The target is a mycothiol-dependent maleylpyruvate isomerase metal-binding domain-containing protein from Acidimicrobiales, possibly just one domain of it: MDERGAGQIFQLYLDGAEIITGALAEPAVGEAWHRPSVLEDQLVGGLAGHLARGGVWVVEDYLRTTDAAGPIDFESAAQYFATLMSAVTADDHQAIRDRGAALAALGQRELVEMLVGRLAAVRTTLGAVAPDHRISVSGGNGMRLGDYLVTRVVEQVVHMDDLARSIGGEPWPMPEEAVRLAIRVGAEIGALRHGAAPMVRALYRRGFADGPLPVL

Our starting design is an 89-residue minibinder: MDLNGKTYKELIEIAGKTSTDEEGKEIIEAFIENYEVSDKLKEFLREEYEELKKDFSVFGAKMLLVRFIDFVYDERNPNQPYDLFFLSR

The predicted pose of the binder on its target:
Amino acid sequence: MDERGAGQIFQLYLDGAEIITGALAEPAVGEAWHRPSVLEDQLVGGLAGHLARGGVWVVEDYLRTTDAAGPIDFESAAQYFATLMSAVTADDHQAIRDRGAALAALGQRELVEMLVGRLAAVRTTLGAVAPDHRISVSGGNGMRLGDYLVTRVVEQVVHMDDLARSIGGEPWPMPEEAVRLAIRVGAEIGALRHGAAPMVRALYRRGFADGPLPVL
Amino acid sequence: MDLNGKTYKELIEIAGKTSTDEEGKEIIEAFIENYEVSDKLKEFLREEYEELKKDFSVFGAKMLLVRFIDFVYDERNPNQPYDLFFLSR
Repeated sequence: MDERGAGQIFQLYLDGAEIITGALAEPAVGEAWHRPSVLEDQLVGGLAGHLARGGVWVVEDYLRTTDAAGPIDFESAAQYFATLMSAVTADDHQAIRDRGAALAALGQRELVEMLVGRLAAVRTTLGAVAPDHRISVSGGNGMRLGDYLVTRVVEQVVHMDDLARSIGGEPWPMPEEAVRLAIRVGAEIGALRHGAAPMVRALYRRGFADGPLPVL
Repeated sequence: MDLNGKTYKELIEIAGKTSTDEEGKEIIEAFIENYEVSDKLKEFLREEYEELKKDFSVFGAKMLLVRFIDFVYDERNPNQPYDLFFLSR
């Protein structure tokens, strides 16, 4: 990612985080809090907890708790997703569901109030850090902050659609550039996991989708 | 209060049930004094508590506790992909 694209990713990420914060405050989300989401074994409130932590505040936690010098292990968001998905277990998925559900137990109002405060802290922290700042993510793997934030934008785009579908509502309009970015990263993930030719065929020819789609 | 041995869920519930300034201070101080965690995280909690005490509120205490509990979980589970949540379709 060049410096121009890296500066844009901070803005896309913060814009998406603001949209999440507003969406989680909506009465329709609170009314659905204890109903199943479209995600397996996760309630709407648990999905809200995922969005609050994984979609918004987790980057600040990494910036505060990881200062490792070392190599860049993930050179892109697509590599991050392709690599981690090959290692994730059923127990990992359950732990992630459990953390979202634990945050949901605070209730909609308290979760949103925390999210407002945490987003303000994220804005301040990101204002003081360069996109090429190295952070450590799962397993101690290094990546540039800008590339990590691309992973967060993908999470924001995908899971905000999950939320809208879970409550039977209209999609929240995510920034157009964020949506395009999530689509491009998805194509790159598919190419890394399944090969470039299978991915190209799946995107442009009938009858080839079953191999490389979904890409995660 | 014995906080050692409690699960992530149990600790978040304790944070969420905090309803008075006195309760919030007691819980934070119990983590500082008695909770078995790295020196780095204890120092984080001490520093943040000193800032919180300048204008203490129950909500501020809850925020600090939830953040601290998340840091403890992450420190104890460094290989878990806790920031990846594409659940199976």

The site is mostly helical and has two parts. The binder's fourth helix lies on a surface rich in charges, including the target's Glu60, Asp61, Arg64, Arg99 and Glu110, with the first helix alongside. The binder's C-terminal tail reaches in among the target's His50, Phe81, Met85, Glu155 and His159. Every structure here is computed, and every outcome comes from comparing modelled interfaces, with nothing measured.

We begin with N79F, and predicted binding is weaker. Asn79, in the loop after the fourth helix, makes a backbone hydrogen bond with the target's Ser138. Phenylalanine rests against the target's Gly139 instead, and the binder's Tyr82 also loses its hydrogen bond to the target's Tyr62. A bulky ring may unsettle this loop, so we keep the starting design.

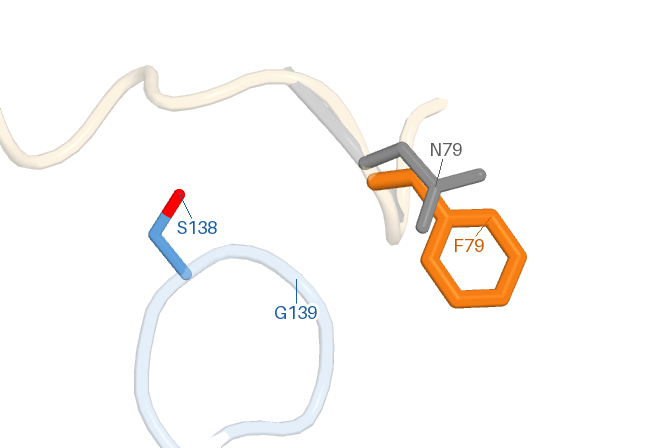
N79F beside the target's Ser138 and Gly139, with the old side chain gray, the new one orange and target residues blue. Only one of the repeated predictions is pictured each time, with dashes for its possible hydrogen bonds; some don't hold up in repeat predictions, and the text doesn't count them.

Round two, F59Q, gives a predicted gain. On the fourth helix, Phe59 lies against the target's Glu113 and Met114. Glutamine keeps only Glu113, and the binder's Met63 leaves Met114 too. A polar amide may suit an acidic neighbor better than a ring does, though the contacts alone don't explain the gain. This design becomes the current lead.

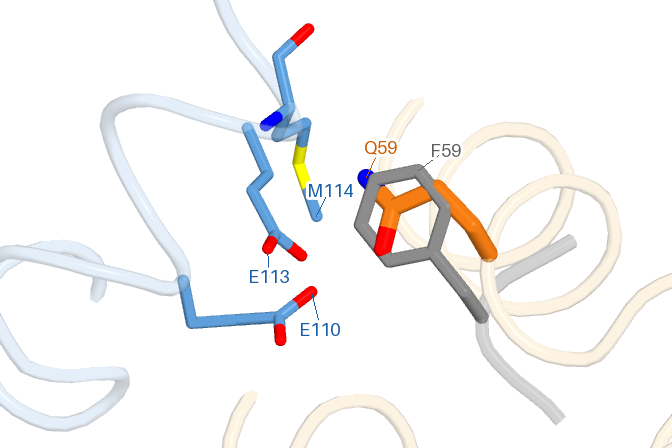
F59Q with the target's Glu110, Glu113 and Met114.

With F86I, in round three, the ranking holds about level. The tail's Phe86 nestles among the target's Phe81, Glu155, Val158 and Leu216, whereas isoleucine contacts Leu39. The tail apparently has another place to put a hydrophobic side chain. The change is not kept.

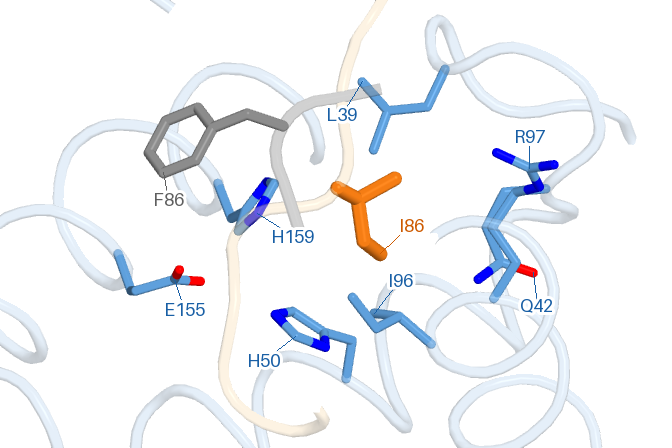
F86I with target residues including Leu39, His50, Glu155 and His159.

Next comes R89Y, and predicted binding is essentially unchanged. Arg89, the binder's terminal residue, leans on the target's Leu39. Tyrosine keeps that contact, adds Val38 and Arg165, and hydrogen-bonds to Arg165. Extra contacts at a chain end need not pay off, and arginine stays.

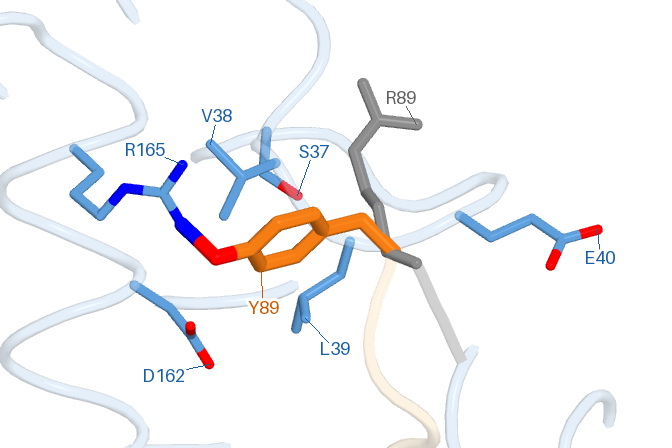
R89Y with the target's Val38, Leu39 and Arg165.

Round five tries F85T, which ranks alongside the current lead. The tail's Phe85 sits against the target's His50 and His159, with a backbone hydrogen bond to His159. Threonine retains His50 and hydrogen-bonds to Glu155. One polar contact may make up for what is lost, but we have no reason to switch.

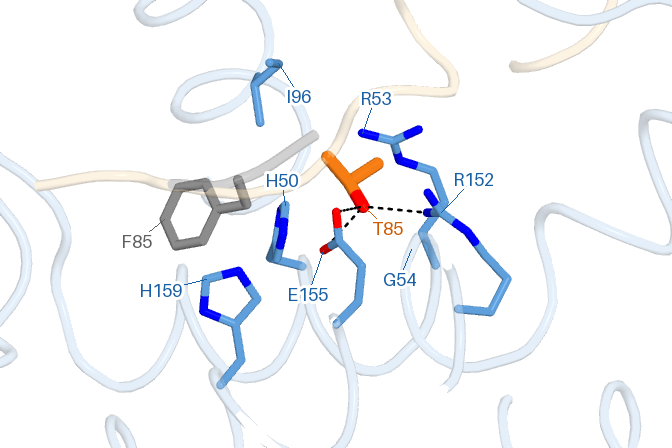
F85T with the target's His50, Glu155 and His159.

D70K and L84V together bring a large predicted loss in round six. Asp70, on the fourth helix, forms a salt bridge with the target's Arg99, although it also sits near the like-charged Asp61. The binder's Leu84 is tucked among the target's Tyr80, Phe81, Leu84, Met85 and Val88. The variant cannot be placed reliably, so we have no new contacts to read. Lysine could repel Arg99 and valine could underfill the hydrophobic pocket, but we can't separate the two. Both are dropped.

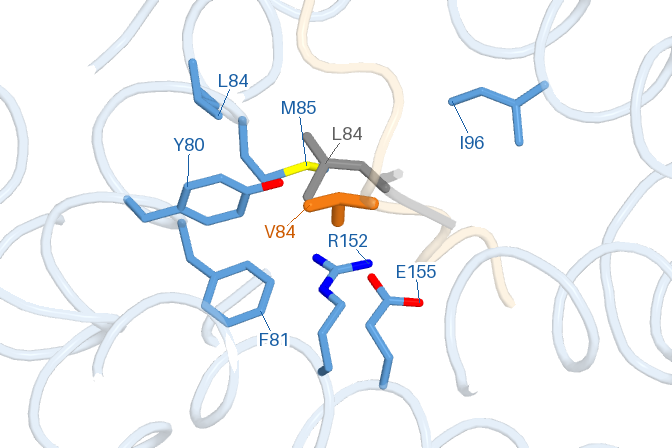
L84V with the target's Tyr80, Phe81, Leu84 and Met85.

Round seven pairs V66L with F86S, and the result is a far poorer predicted binder. On the fourth helix, leucine meets the target's Met114 just as valine does. In the tail, serine gives up phenylalanine's pocket and only grazes the target's Leu39, Glu40, His93 and Arg97. Since isoleucine is tolerated at 86, lost hydrophobic bulk is a plausible cause, though the larger residue at 66 could contribute. Neither goes forward.

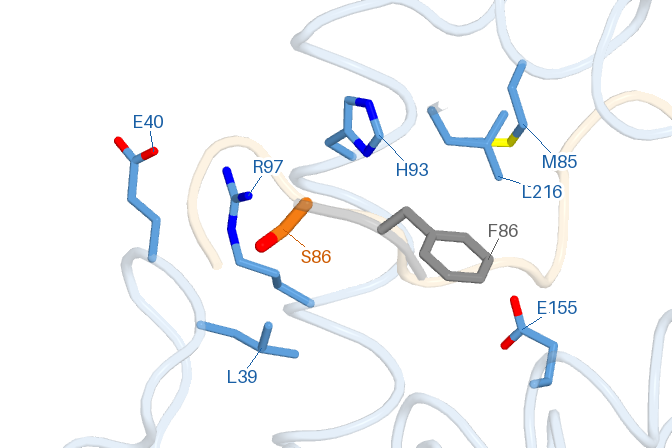
F86S with target residues including Leu39, Glu40, His93 and Arg97.

For F71R with F85Y, the prediction hardly moves. Phe71, on the fourth helix, covers the target's Asp61 and Arg64; arginine loses that packing and puts a positive charge near Arg64. Tyr85 keeps the target's His50 and the backbone bond with His159, adding contact with Ile96 and a backbone bond with Glu155. The effects may cancel or both be small, and the current lead stands.

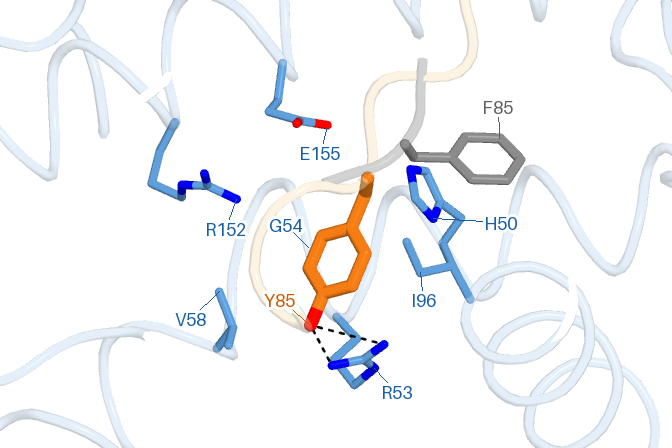
F85Y with the target's His50, Ile96 and Glu155.

In round nine, F44T leaves the ranking about where it was. Phe44, on the third helix, has no consistent contact with the target, and threonine merely brushes the target's Arg64. The binder's Asp83 picks up packing with the target's Tyr148, to no clear benefit. We keep phenylalanine.

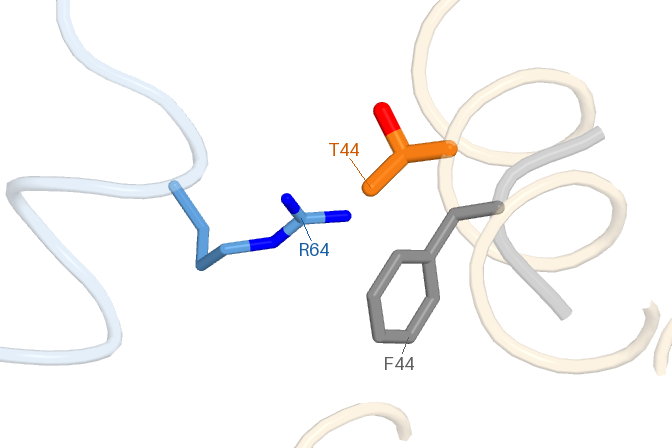
F44T near the target's Arg64.

Then F85L comes out roughly even with the current lead. Leucine loses the ring's packing on the target's His50 and His159, and the backbone hydrogen bond shifts from His159 to Glu155. As with threonine, a hydrogen bond survives, which may matter more here than aromaticity. Leucine is not adopted.

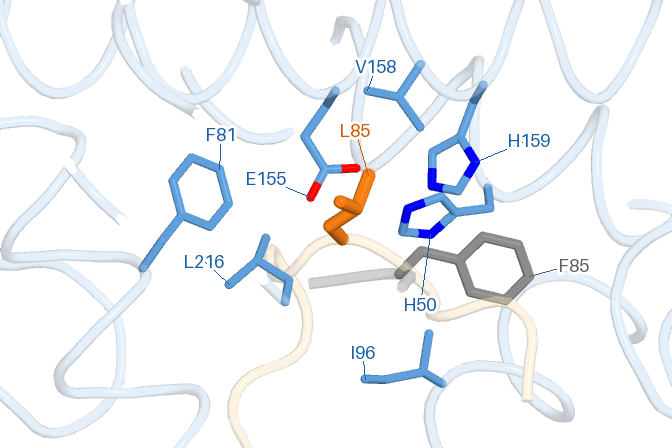
F85L with the target's His50, Glu155 and His159.

Round eleven combines Y8F and M63D, and the design ranks lower. On the first helix, phenylalanine preserves tyrosine's packing against the target's Arg99 and Ala102. On the fourth, Met63 lies over the target's Gly117 and Arg118, while aspartate only skims Met114. The binder's Asp70 gains a salt bridge with the target's Arg53, without rescuing the design. Losing methionine's long, nonpolar side chain is the likelier cost, but neither change is tested alone, and both are discarded.

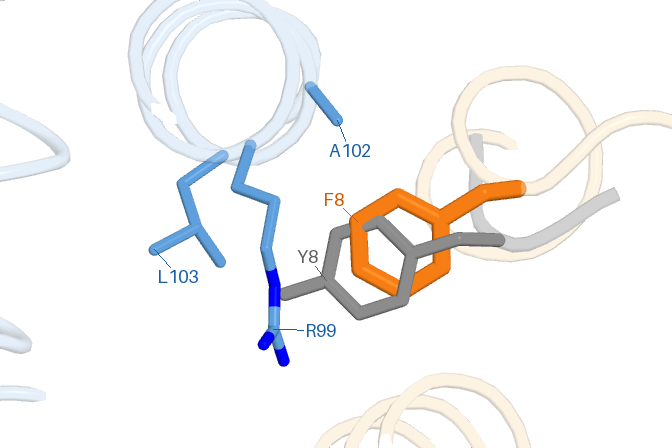
Y8F with the target's Arg99, Ala102 and Leu103.

F44W, in round twelve, makes no real difference to predicted binding. Where phenylalanine has no lasting contact, tryptophan just reaches the target's Arg64, and the binder's Leu84 slips off the target's Met85. With small and large replacements both neutral, position 44 looks peripheral, and it stays as it is.

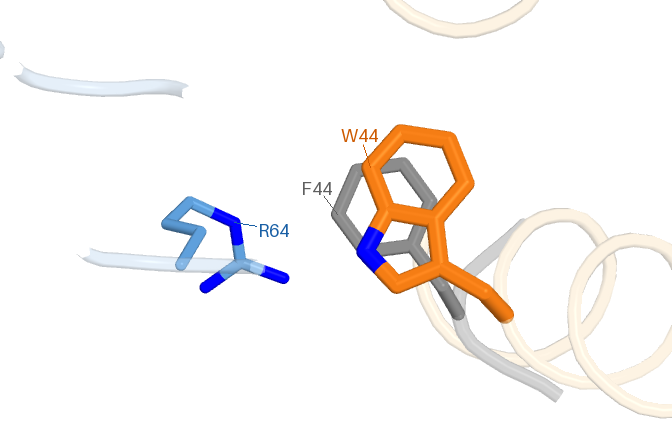
F44W near the target's Arg64.

Now Y73D, which ranks about the same. Tyr73, on the fourth helix, rests on the target's Arg99, and aspartate adds a salt bridge to that contact. But the binder's Asp70 trades Arg99 for Arg53, so the bridge to Arg99 effectively changes hands. Meanwhile the binder's Tyr82 gains the target's Ala95, and its Ile12 loses Ala102. These exchanges seem to balance, and tyrosine remains.

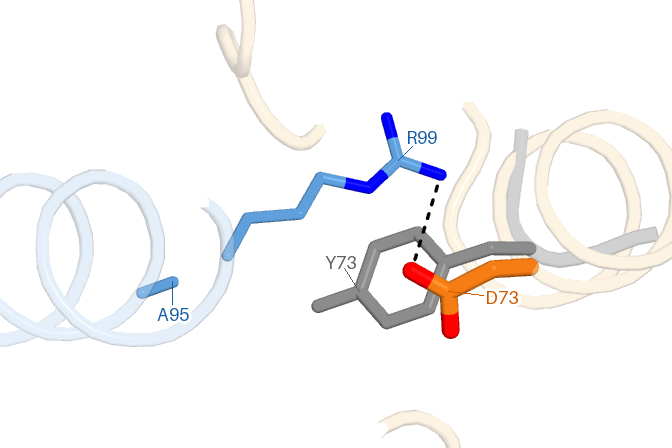
Y73D with the target's Ala95 and Arg99.

Round fourteen, N79Q, shows neither a predicted gain nor a loss. In the current lead, Asn79 only lightly touches the target's Ser138 and Gly139, and glutamine does likewise. This loop seems to accept a longer amide more readily than a ring, although phenylalanine was tried in an earlier design. Asparagine stays.

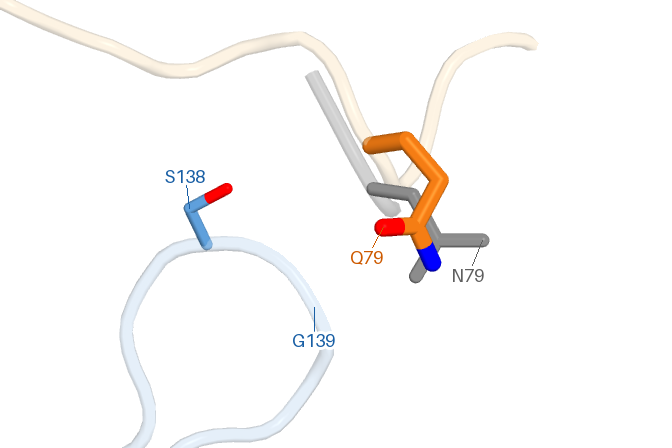
N79Q beside the target's Ser138 and Gly139.

R67K with F71Y, both on the fourth helix, also leaves predicted binding about level. Lysine preserves arginine's salt bridge with the target's Glu60 and remains near the like-charged Arg118, though it no longer packs there. Tyr71 keeps the ring's contacts with the target's Asp61 and Arg64 and adds a hydrogen bond to Arg64. The chemistry is largely conserved, and we pass over the pair.

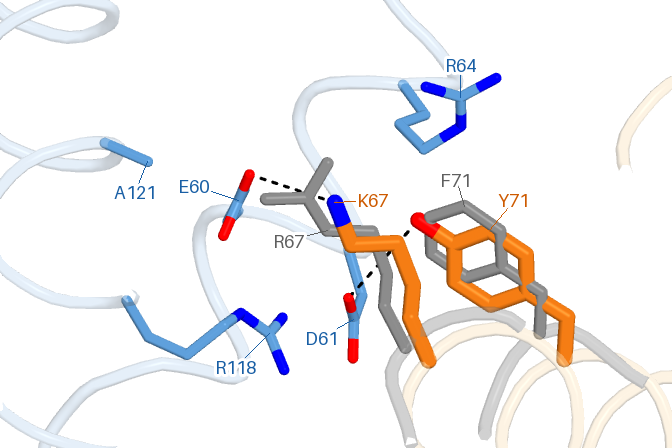
R67K and F71Y with the target's Glu60, Asp61, Arg64 and Arg118.

Round sixteen brings Y82G together with F86I, and predicted binding is stronger. Glycine keeps the backbone hydrogen bond that Tyr82 makes with the target's Arg53. Ile86 leaves phenylalanine's pocket for the target's Leu39, Gln42, His50 and His159, with a backbone bond to His159. The binder's Phe85 moves onto the vacated Phe81 and Leu216, and its Gln80 gains the target's Ala95.

Recall that F86I alone is neutral. The gain therefore appears to need Y82G, either by itself or in partnership; perhaps glycine's flexibility lets the tail settle with both hydrophobic side chains engaged. Both changes enter the current lead.

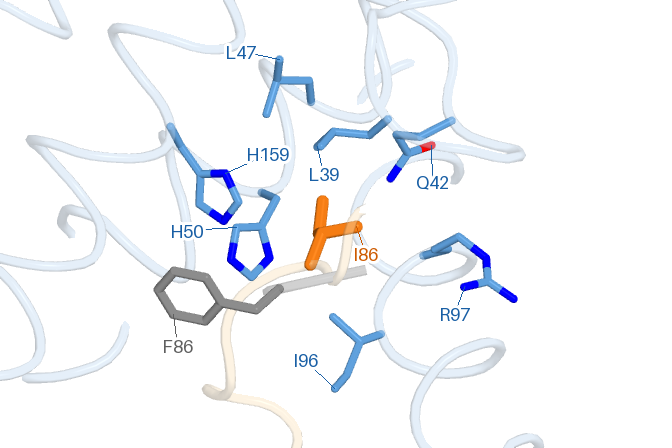
F86I with the target's Leu39, Gln42, His50 and His159.

In round seventeen, N77Y with F85I ranks much like that new lead. Neither asparagine nor tyrosine at loop position 77 holds a contact with the target. Ile85 keeps phenylalanine's packing on the target's Phe81, Glu155, His159 and Leu216, and its backbone bond with Glu155, while adding Val158. The binder's Asp83 gains a hydrogen bond to the target's Tyr62, and its Ile12 loses Ala102. An aliphatic side chain seems to serve this pocket too, but the pair is not kept.

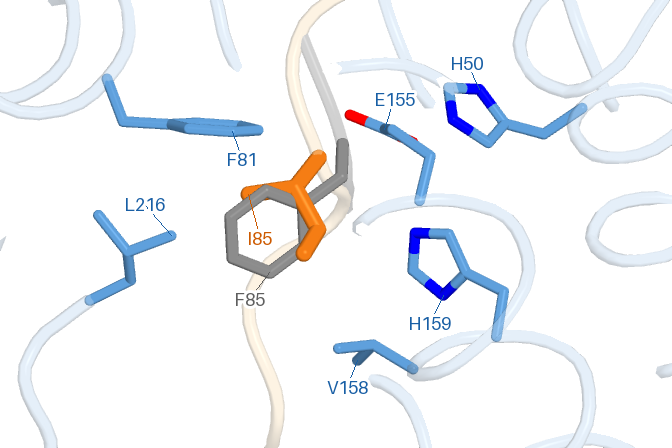
F85I with the target's Phe81, Glu155, Val158, His159 and Leu216.

The best design overall carries F59Q, Y82G and F86I. It ranks far higher than the start, with a confidently predicted interface: MDLNGKTYKELIEIAGKTSTDEEGKEIIEAFIENYEVSDKLKEFLREEYEELKKDFSVQGAKMLLVRFIDFVYDERNPNQPGDLFILSR

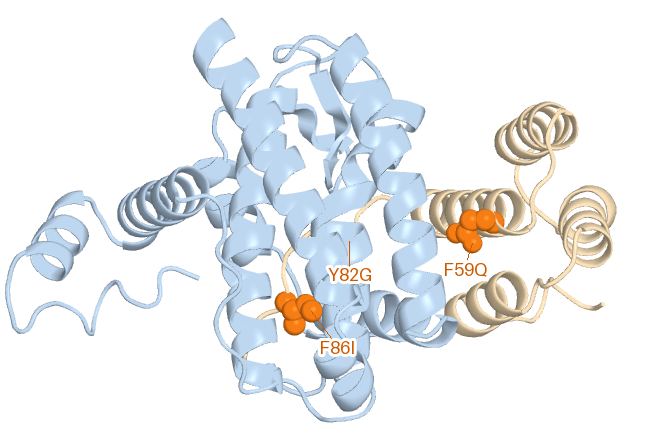
The whole final complex, with the target pale blue, the binder pale orange and the side chains that differ from the start as orange spheres.

So what does this target want? Along the binder's fourth helix, the predictions favor glutamine over phenylalanine at 59, beside the target's Glu113. The best model also has nonpolar packing from Met63 and Val66, and matched charges: the binder's Lys62 meets Glu110, Arg67 meets Glu60 and Asp61, and Asp70 and Asp74 meet Arg99. The binder's Tyr8 and Ile12 add packing around the target's Ala102.

In the tail, the predictions favor glycine at 82 paired with isoleucine at 86, and leucine left in the hydrophobic pocket at 84. The binder's Asp83, never varied, makes polar contacts with the target's Tyr80, Tyr148 and Arg152. Position 85 accepts varied side chains, each keeping a hydrogen bond to the target's Glu155 or His159, while the changes tried at 44, 73 and 89 offer no predicted advantage.

The predictions argue against phenylalanine at 79. They also warn against reversing the charge at 70, shrinking 84, putting serine at 86 or placing aspartate at 63, with the caution that each of those was tried only alongside another change.